Interviewer: The target is a PqqD family protein from Paenibacillus, with the sequence: MNTLYKRSSLTQAVECEGEWVIIHVSHDTITKLNDTAGSLWAMLNKSMTVNQLVALASSHNMPLTEVAAADIEMLLEQLVHIGLVEKW

The starting minibinder is: PPFEVIPLGGFSEELRRILRRFHEILTRINERRRREGREPIPSDFLEAARLSPEFDEPDRELREALRRLRREQ

Predicted structure:
């Protein structure tokens, strides 16, 4: 509920033609995100809760009509697990 | 699947070099901005590339390196 998420400061990213490539040099990996996941990740340039992220995505007309806040939270927890997002 | 994790392999040093160049440029720009009373550009390549054309070269280098990496996968 009050958990804050932010994209990791240990990563860098490029976006090209709807493809998101996130570099985690300390893990010697890149991660390719689909358009939805990458867009949400990119919006986390400052810490926010799931509800704040959902509101921001809605204001940008992202096609989230079938995506519940619980689905977004599940995605964010997956991104935390692989090191692309931090939470507090 | 929303994401796929791919190892860098032999590209690790090239990408580190490009990101070091990004940091050097960022430092130089932010010293100038501090003298001008302006807010610093964040240490975030995605945001920095939108705010200053001085990052165009490392942005191009990074995109090219990533294309090569994916072709070799």
């Amino acid at each position: 509920m009050n958990t804050l998420y932010k994209r990791s400061s240990l990563t860098q990213a490029v976006e090209c033609e709807g493809e998101w490539v996130i570099i985690h040099v300390s893990h010697d990996t890149i991660t390719k995100l689909n358009d939805t996941a990458g867009s949400l990740w990119a919006m986390l340039n400052k810490s926010m809760t799931v509800n704040q992220l959902v509101a921001l995505a809605s204001s940008h007309n992202m096609p989230l009509t079938e995506v519940a806040a619980a689905d977004i939270e599940m995605l964010l927890e997956q991104l935390v697990h692989i090191g692309l997002v931090e939470k507090w | 699947p929303p994401f796929e994790v791919i190892p860098l392999g032999g590209f690790s040093e090239e990408l580190r070099r490009i990101l070091r160049r990004f940091h050097e440029i960022l430092t130089r720009i932010n010293e100038r901005r501090r003298r001008e009373g302006r807010e610093p550009i964040p240490s975030d390549f995605l945001e920095a590339a939108r705010l200053s054309p001085e990052f165009d070269e490392p942005d191009r280098e990074l995109r090219e390196a990533l294309r090569r990496l994916r072709r070799e996968q």

Designer: Every structure and effect here comes from comparing computed models of the complex, not from measurement.

Interviewer: Would you expect Arg16Met, in the binder's first helix, to destabilise the complex?

Designer: Yes, the complex is likely destabilised. Arg16 forms a salt bridge with the target's Asp28, which uncharged methionine cannot replace. It finds no lasting contact, and the binder shifts.

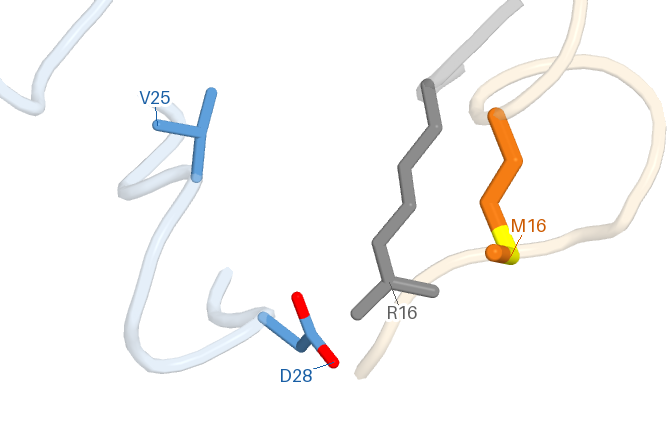
Arg16Met near Val25 and Asp28, with the old side chain gray, the new one orange and target residues blue. Here and below, any dashes link polar atoms that lie close in one sampled model; the text goes by what most predictions agree on, which may be fewer bonds.

Interviewer: Compare the mutant carrying Glu4Tyr, in the opening loop, and Leu15Gly, in the first helix, with the parent sequence. Which binds more tightly?

Designer: The parent sequence, by prediction. The binder shifts, and position 4 trades its backbone hydrogen bond with the target's Lys32 for bonds with Asn34. Gly15 loses a faint contact with target Ile23 and may loosen the helix, but either edit could be responsible.

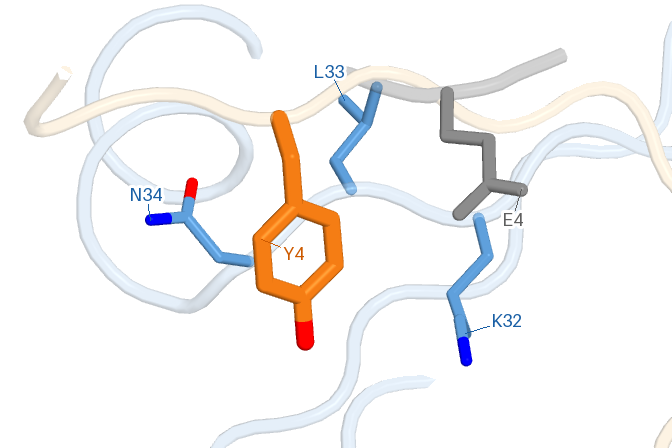
Glu4Tyr beside target Lys32, Leu33 and Asn34, with the old binder overlaid on the new pose.

Interviewer: Does Leu8Gln, in the binder's strand, favour or disfavour binding?

Designer: It is predicted to disfavour binding strongly. Leu8 lies against the target's Asp28, Thr29 and Ile30 and pairs backbones with Asp28. Glutamine offers only a hydrogen bond to the Asp28 backbone, apparently a poor exchange for nonpolar packing.

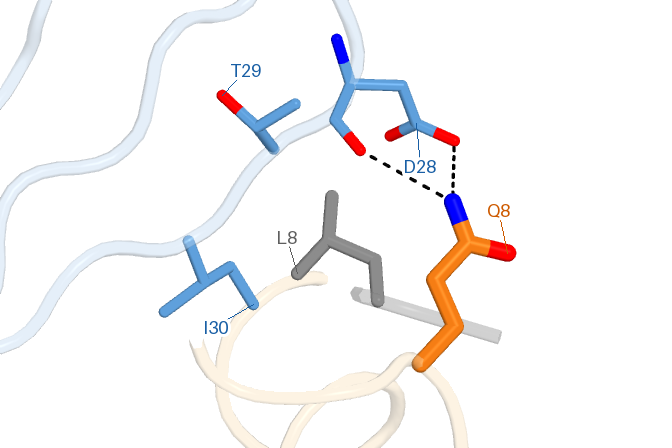
Leu8Gln beside target Asp28, Thr29 and Ile30.

Interviewer: How would you characterise Ser43Asn, in the loop before the second helix?

Designer: Predicted binding improves. Serine only grazes the target's Gln12, whereas the longer asparagine hydrogen-bonds to it. The binder's Phe3 also gains contact with target Leu75. This mutant becomes the parent sequence.

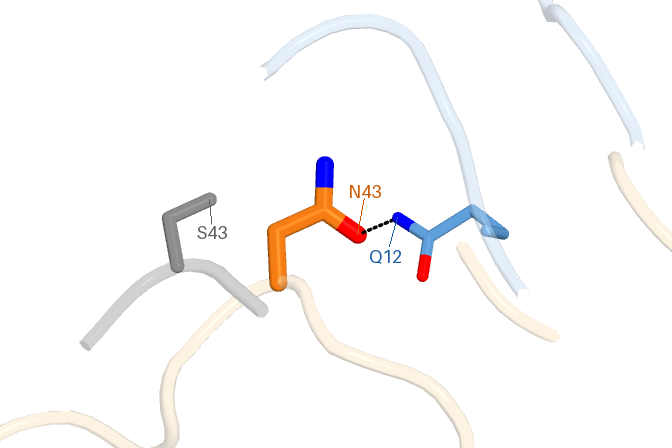
Ser43Asn beside target Gln12.

Interviewer: Would Arg16Val together with Asn43Ala destabilise the complex?

Designer: Yes, it is likely much less stable. Both the salt bridge to the target's Asp28 and the hydrogen bond to its Gln12 disappear. Neither nonpolar replacement can make such bonds, though their shares of the loss cannot be separated.

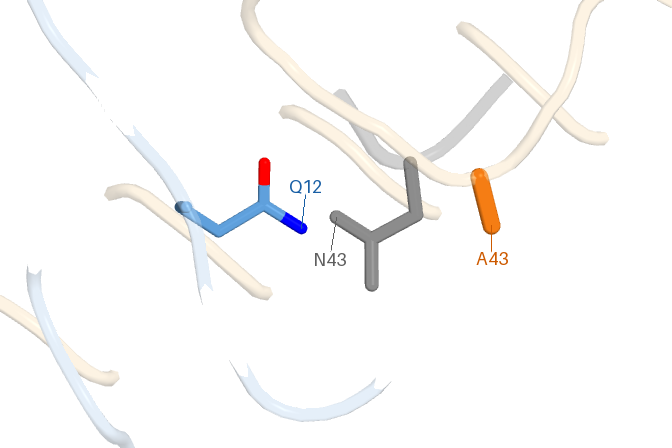
Asn43Ala beside target Gln12.

Interviewer: Which binds more tightly, the parent sequence or Phe3Ile, in the opening loop?

Designer: The models favour the parent sequence. Isoleucine keeps phenylalanine's contact with the target's Leu75 and adds Asp71, so the contacts don't explain the decline. Perhaps the aromatic ring fits this helical surface better.

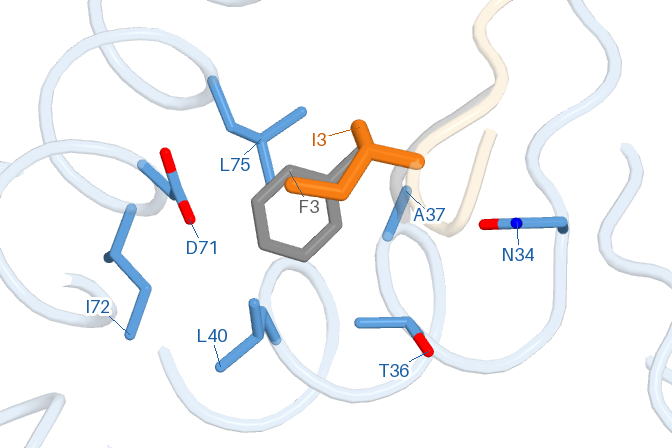
Phe3Ile among target residues including Thr36, Asp71 and Leu75.

Interviewer: Do Gly10Phe after the strand, Phe45Leu in the second helix and Arg70His in the third favour binding?

Designer: Together they are predicted to disfavour it. Phe10 gains contact with the target's Asp28 and Thr29, but Leu45 keeps only the backbone hydrogen bond to Gln12, and His70 swaps a salt bridge with Glu19 for contact with Lys32. The losses may outweigh the gains.

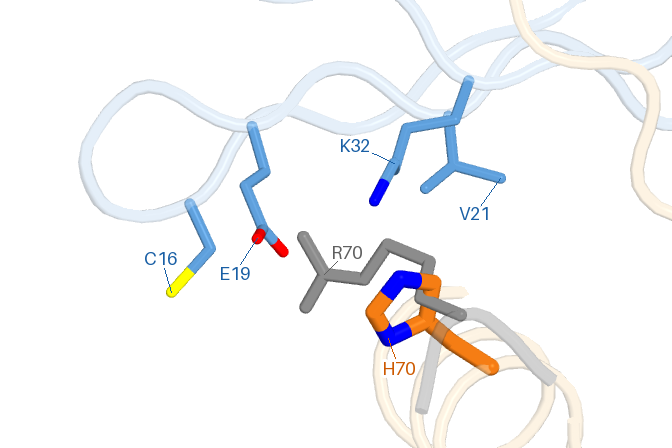
Arg70His near target Cys16, Glu19, Val21 and Lys32.

Interviewer: What is the outcome of Leu8Asn, in the strand?

Designer: Impaired binding is expected. Asparagine gives up leucine's hold on the target's Ile30 and merely brushes Asp28 and Thr29. The binder's Leu66 loses Ile30 too. As with glutamine, a polar amide seems ill suited to this hydrophobic spot.

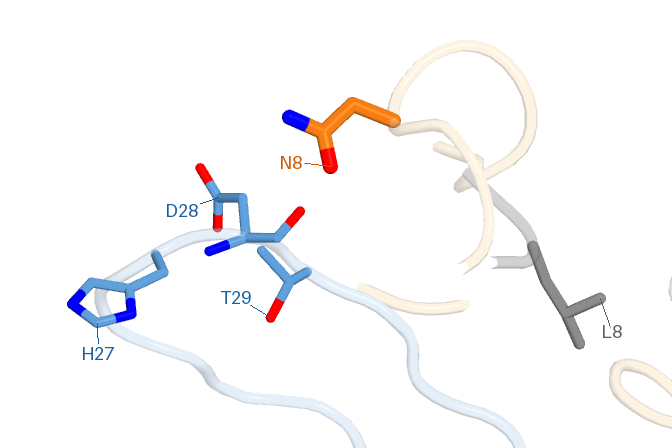
Leu8Asn near target His27, Asp28 and Thr29, with the old binder overlaid on the new pose.

Interviewer: Would you expect its neighbour, Gly9Asn, to destabilise the complex?

Designer: Yes, the predicted loss is large. Only a faint touch on the target's Asp28 and the contact between binder Ile6 and target Lys32 disappear, which hardly explains it. The strand may need glycine's small size or backbone freedom here.

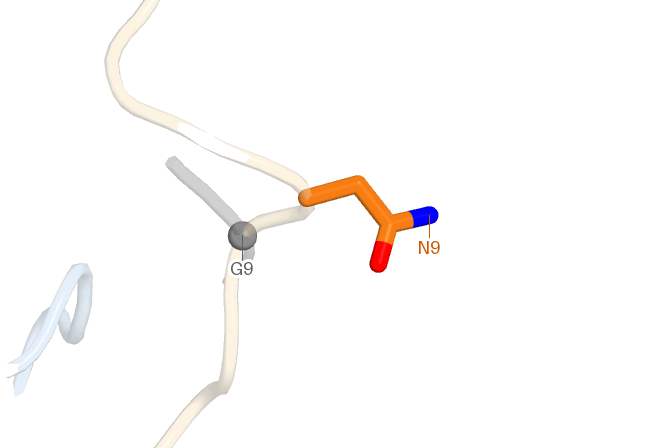
Gly9Asn, with the old binder overlaid on the new pose and no target residue close enough to draw.

Interviewer: How does Leu8Glu with Phe11Val, in the following loop, compare with the parent sequence?

Designer: The parent sequence is predicted to bind far more tightly. Position 11 has no lasting contact either way, but Glu8 loses the target's Ile30, as do the binder's Leu66 and Leu69, and the pose moves. A charge at position 8 plausibly disrupts that hydrophobic cluster, though valine may contribute.

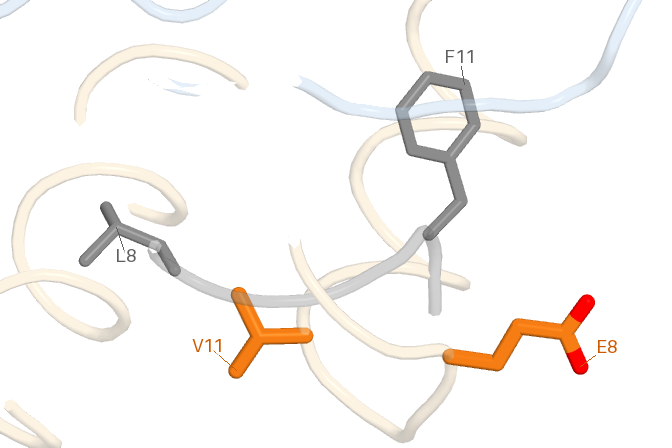
Leu8Glu and Phe11Val, with the old binder overlaid on the new pose and no target residue close enough to draw.

Interviewer: Do Phe11Ile, Leu46Asn in the second helix and Leu69Thr in the third favour or disfavour binding?

Designer: They disfavour it in the models. Ile11 makes no lasting contact, Asn46 keeps the target's Val14 but loses Trp20, and Thr69 only skims Ile30. Replacing leucines with polar residues probably costs packing, although no edit is isolated.

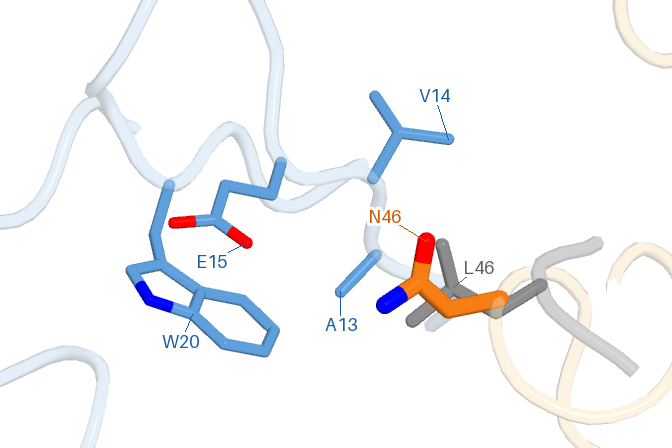
Leu46Asn near target Ala13, Val14, Glu15 and Trp20.

Interviewer: How would you characterise Gly10Pro with Phe11Ile, both in that loop?

Designer: Binding is predicted to improve. Neither position had a lasting contact, but Ile11 now nestles against the target's Ile23, Val25, Asp28 and Ile30, with a backbone hydrogen bond to Asp28. Pro10 touches only lightly and may help position the loop. Both edits enter the parent sequence.

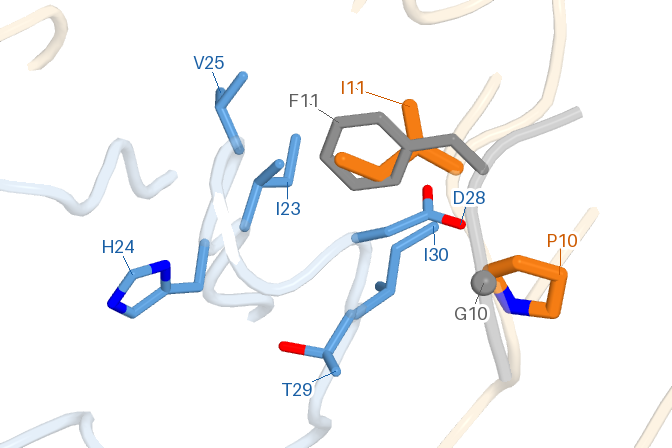
Gly10Pro and Phe11Ile beside target Ile23, Val25, Asp28 and Ile30.

Interviewer: Would Ile11Ser destabilise the complex?

Designer: Yes, likely by a lot. Serine loses all of isoleucine's contacts and the binder shifts. A small polar side chain presumably cannot cover the hydrophobic patch formed by the target's Ile23, Val25 and Ile30.

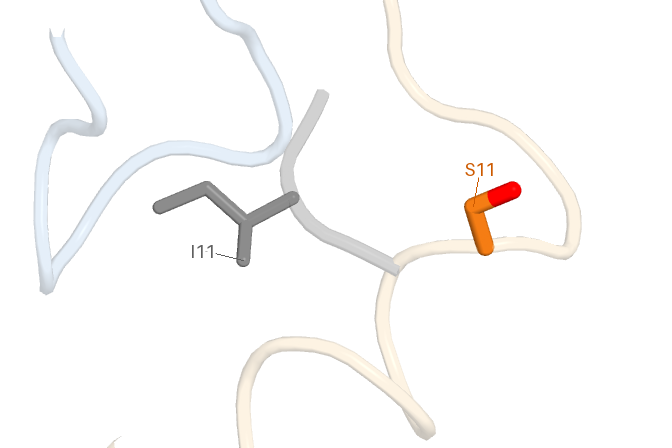
Ile11Ser, with the old binder overlaid on the new pose and no target residue close enough to draw.

Interviewer: Which binds more tightly, the parent sequence or a mutant with Glu4Ala, Ile11Met and, in the third helix, Arg63Tyr?

Designer: The parent sequence is expected to. Ala4 preserves the contacts with the target's Asn34, but Met11 misses Val25, and Tyr63 leaves Val14 and the Glu15 backbone for Cys16 and Glu17. Those last two edits are the likelier causes.

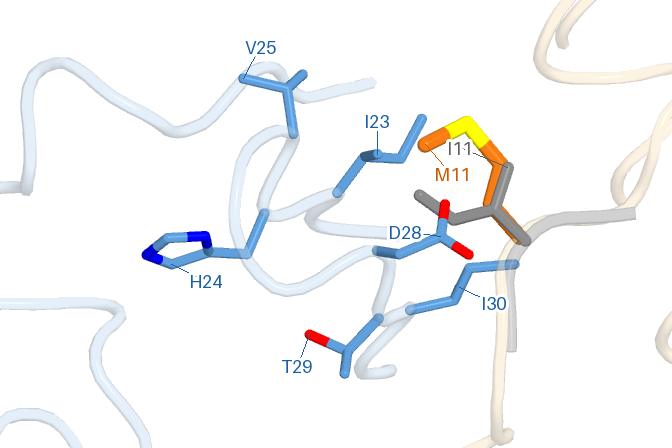
Ile11Met beside target Ile23, Val25, Asp28 and Ile30.

Interviewer: Do Pro1Ser at the tip, Ile6Glu in the strand and Pro10Gly favour or disfavour binding?

Designer: Neither, by prediction, so the parent sequence stays. Position 1 remains unengaged, and Gly10 grazes the target as proline does, suggesting proline is not essential. Glu6 keeps the backbone pairing and contact with target Lys32 and adds a salt bridge to it, without net benefit.

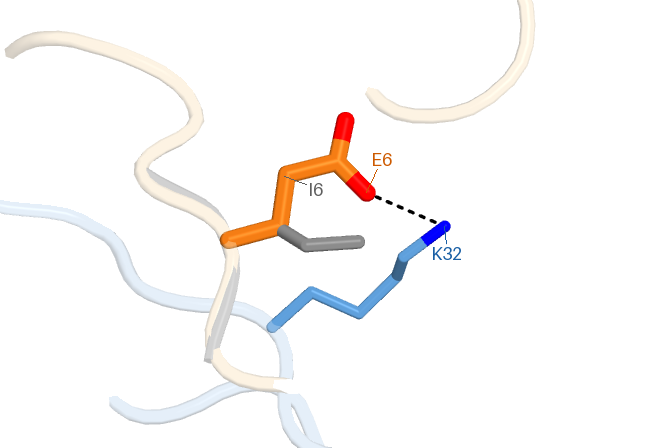
Ile6Glu beside target Lys32.

Interviewer: What is the outcome of Glu4Gly, Leu15Ile and Arg70Met together?

Designer: Improved binding is predicted, and all three are carried forward. Gly4 keeps its backbone bonds to the target's Asn34, and Ile15 lightly touches Ile23 as well as Ile30. Met70 gives up the Glu19 salt bridge and lies against Cys16, Val21 and Lys32. The binder's Leu62 and Leu66 also gain contacts, so better nonpolar packing may explain it, but no single edit earns the credit.

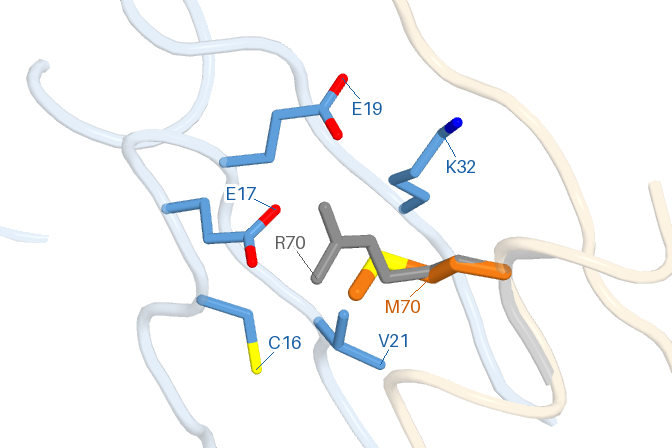
Arg70Met near target Cys16, Glu19, Val21 and Lys32.

Interviewer: Would Ile6Leu with Arg71Ser, in the third helix, destabilise the complex?

Designer: No, stability likely stays about the same, and neither is kept. Leu6 meets the target's Lys32 through backbone and side chain just as isoleucine does, while position 71 has no lasting contact in either form.

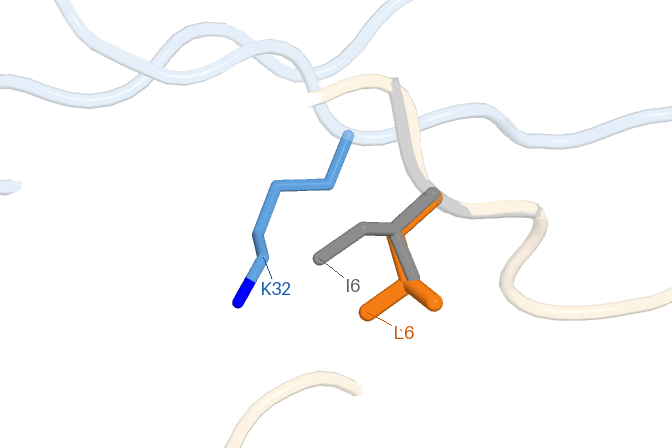
Ile6Leu beside target Lys32.

Interviewer: Compare Leu46Met, in the second helix, with the parent sequence.

Designer: The mutant is predicted to bind more tightly and becomes the parent sequence. Leucine touches the target's Ala13 and Trp20, while methionine also reaches Val14 and Glu15. Its longer, flexible chain seems to follow this strand surface better.

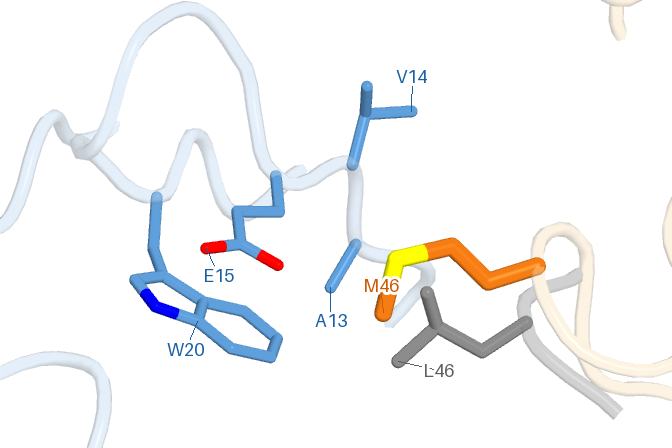
Leu46Met beside target Ala13, Val14, Glu15 and Trp20.

Interviewer: Does Leu62Asn, in the third helix, favour or disfavour binding?

Designer: It strongly disfavours predicted binding. Leu62 rests against the target's Val14, whereas asparagine makes no lasting contact, and the binder's Met46 loses Val14 as well. A polar group probably unsettles the packing there.

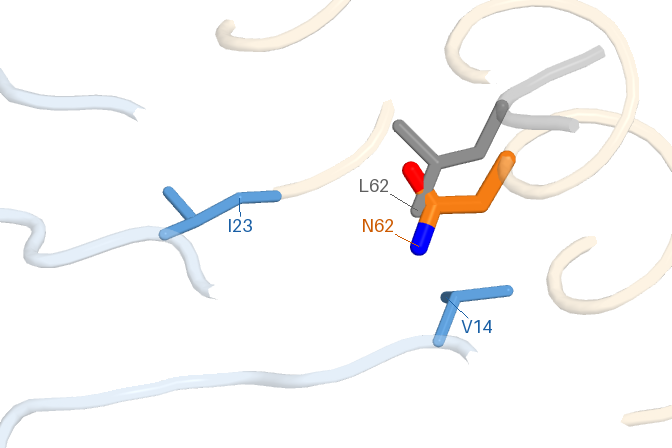
Leu62Asn near target Val14 and Ile23.

Interviewer: Which design is best overall?

Designer: The one combining Glu4Gly, Gly10Pro, Phe11Ile, Leu15Ile, Ser43Asn, Leu46Met and Arg70Met. It is predicted to bind far better than the start, with a confidently modelled interface.

Its sequence is: PPFGVIPLGPISEEIRRILRRFHEILTRINERRRREGREPIPNDFMEAARLSPEFDEPDRELREALRRLMREQ

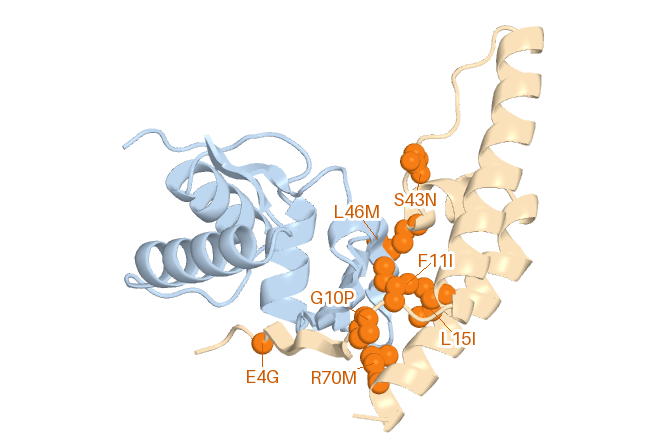
The final complex, with the target pale blue, the binder pale orange and side chains that differ from the start as orange spheres.

Interviewer: What does this target want from a binder?

Designer: The predictions favour hydrophobic cover for its strands: binder Leu8 and Ile11 around target Ile30, and Met46 and Leu62 around Val14, with Leu66, Leu69 and Met70 extending the surface. They prefer phenylalanine at binder position 3, against the target's helices, and glycine at 9, whose backbone joins those of residues 4, 6 and 8 in pairing with target Ile30, Lys32 and Asn34.

Among polar contacts, they favour binder Arg16 against target Asp28 and Asn43 against Gln12. Binder positions 1, 6 and 71 appear tolerant. The models argue against removing Arg16, enlarging Gly9, or putting polar side chains at positions 8, 11 and 62.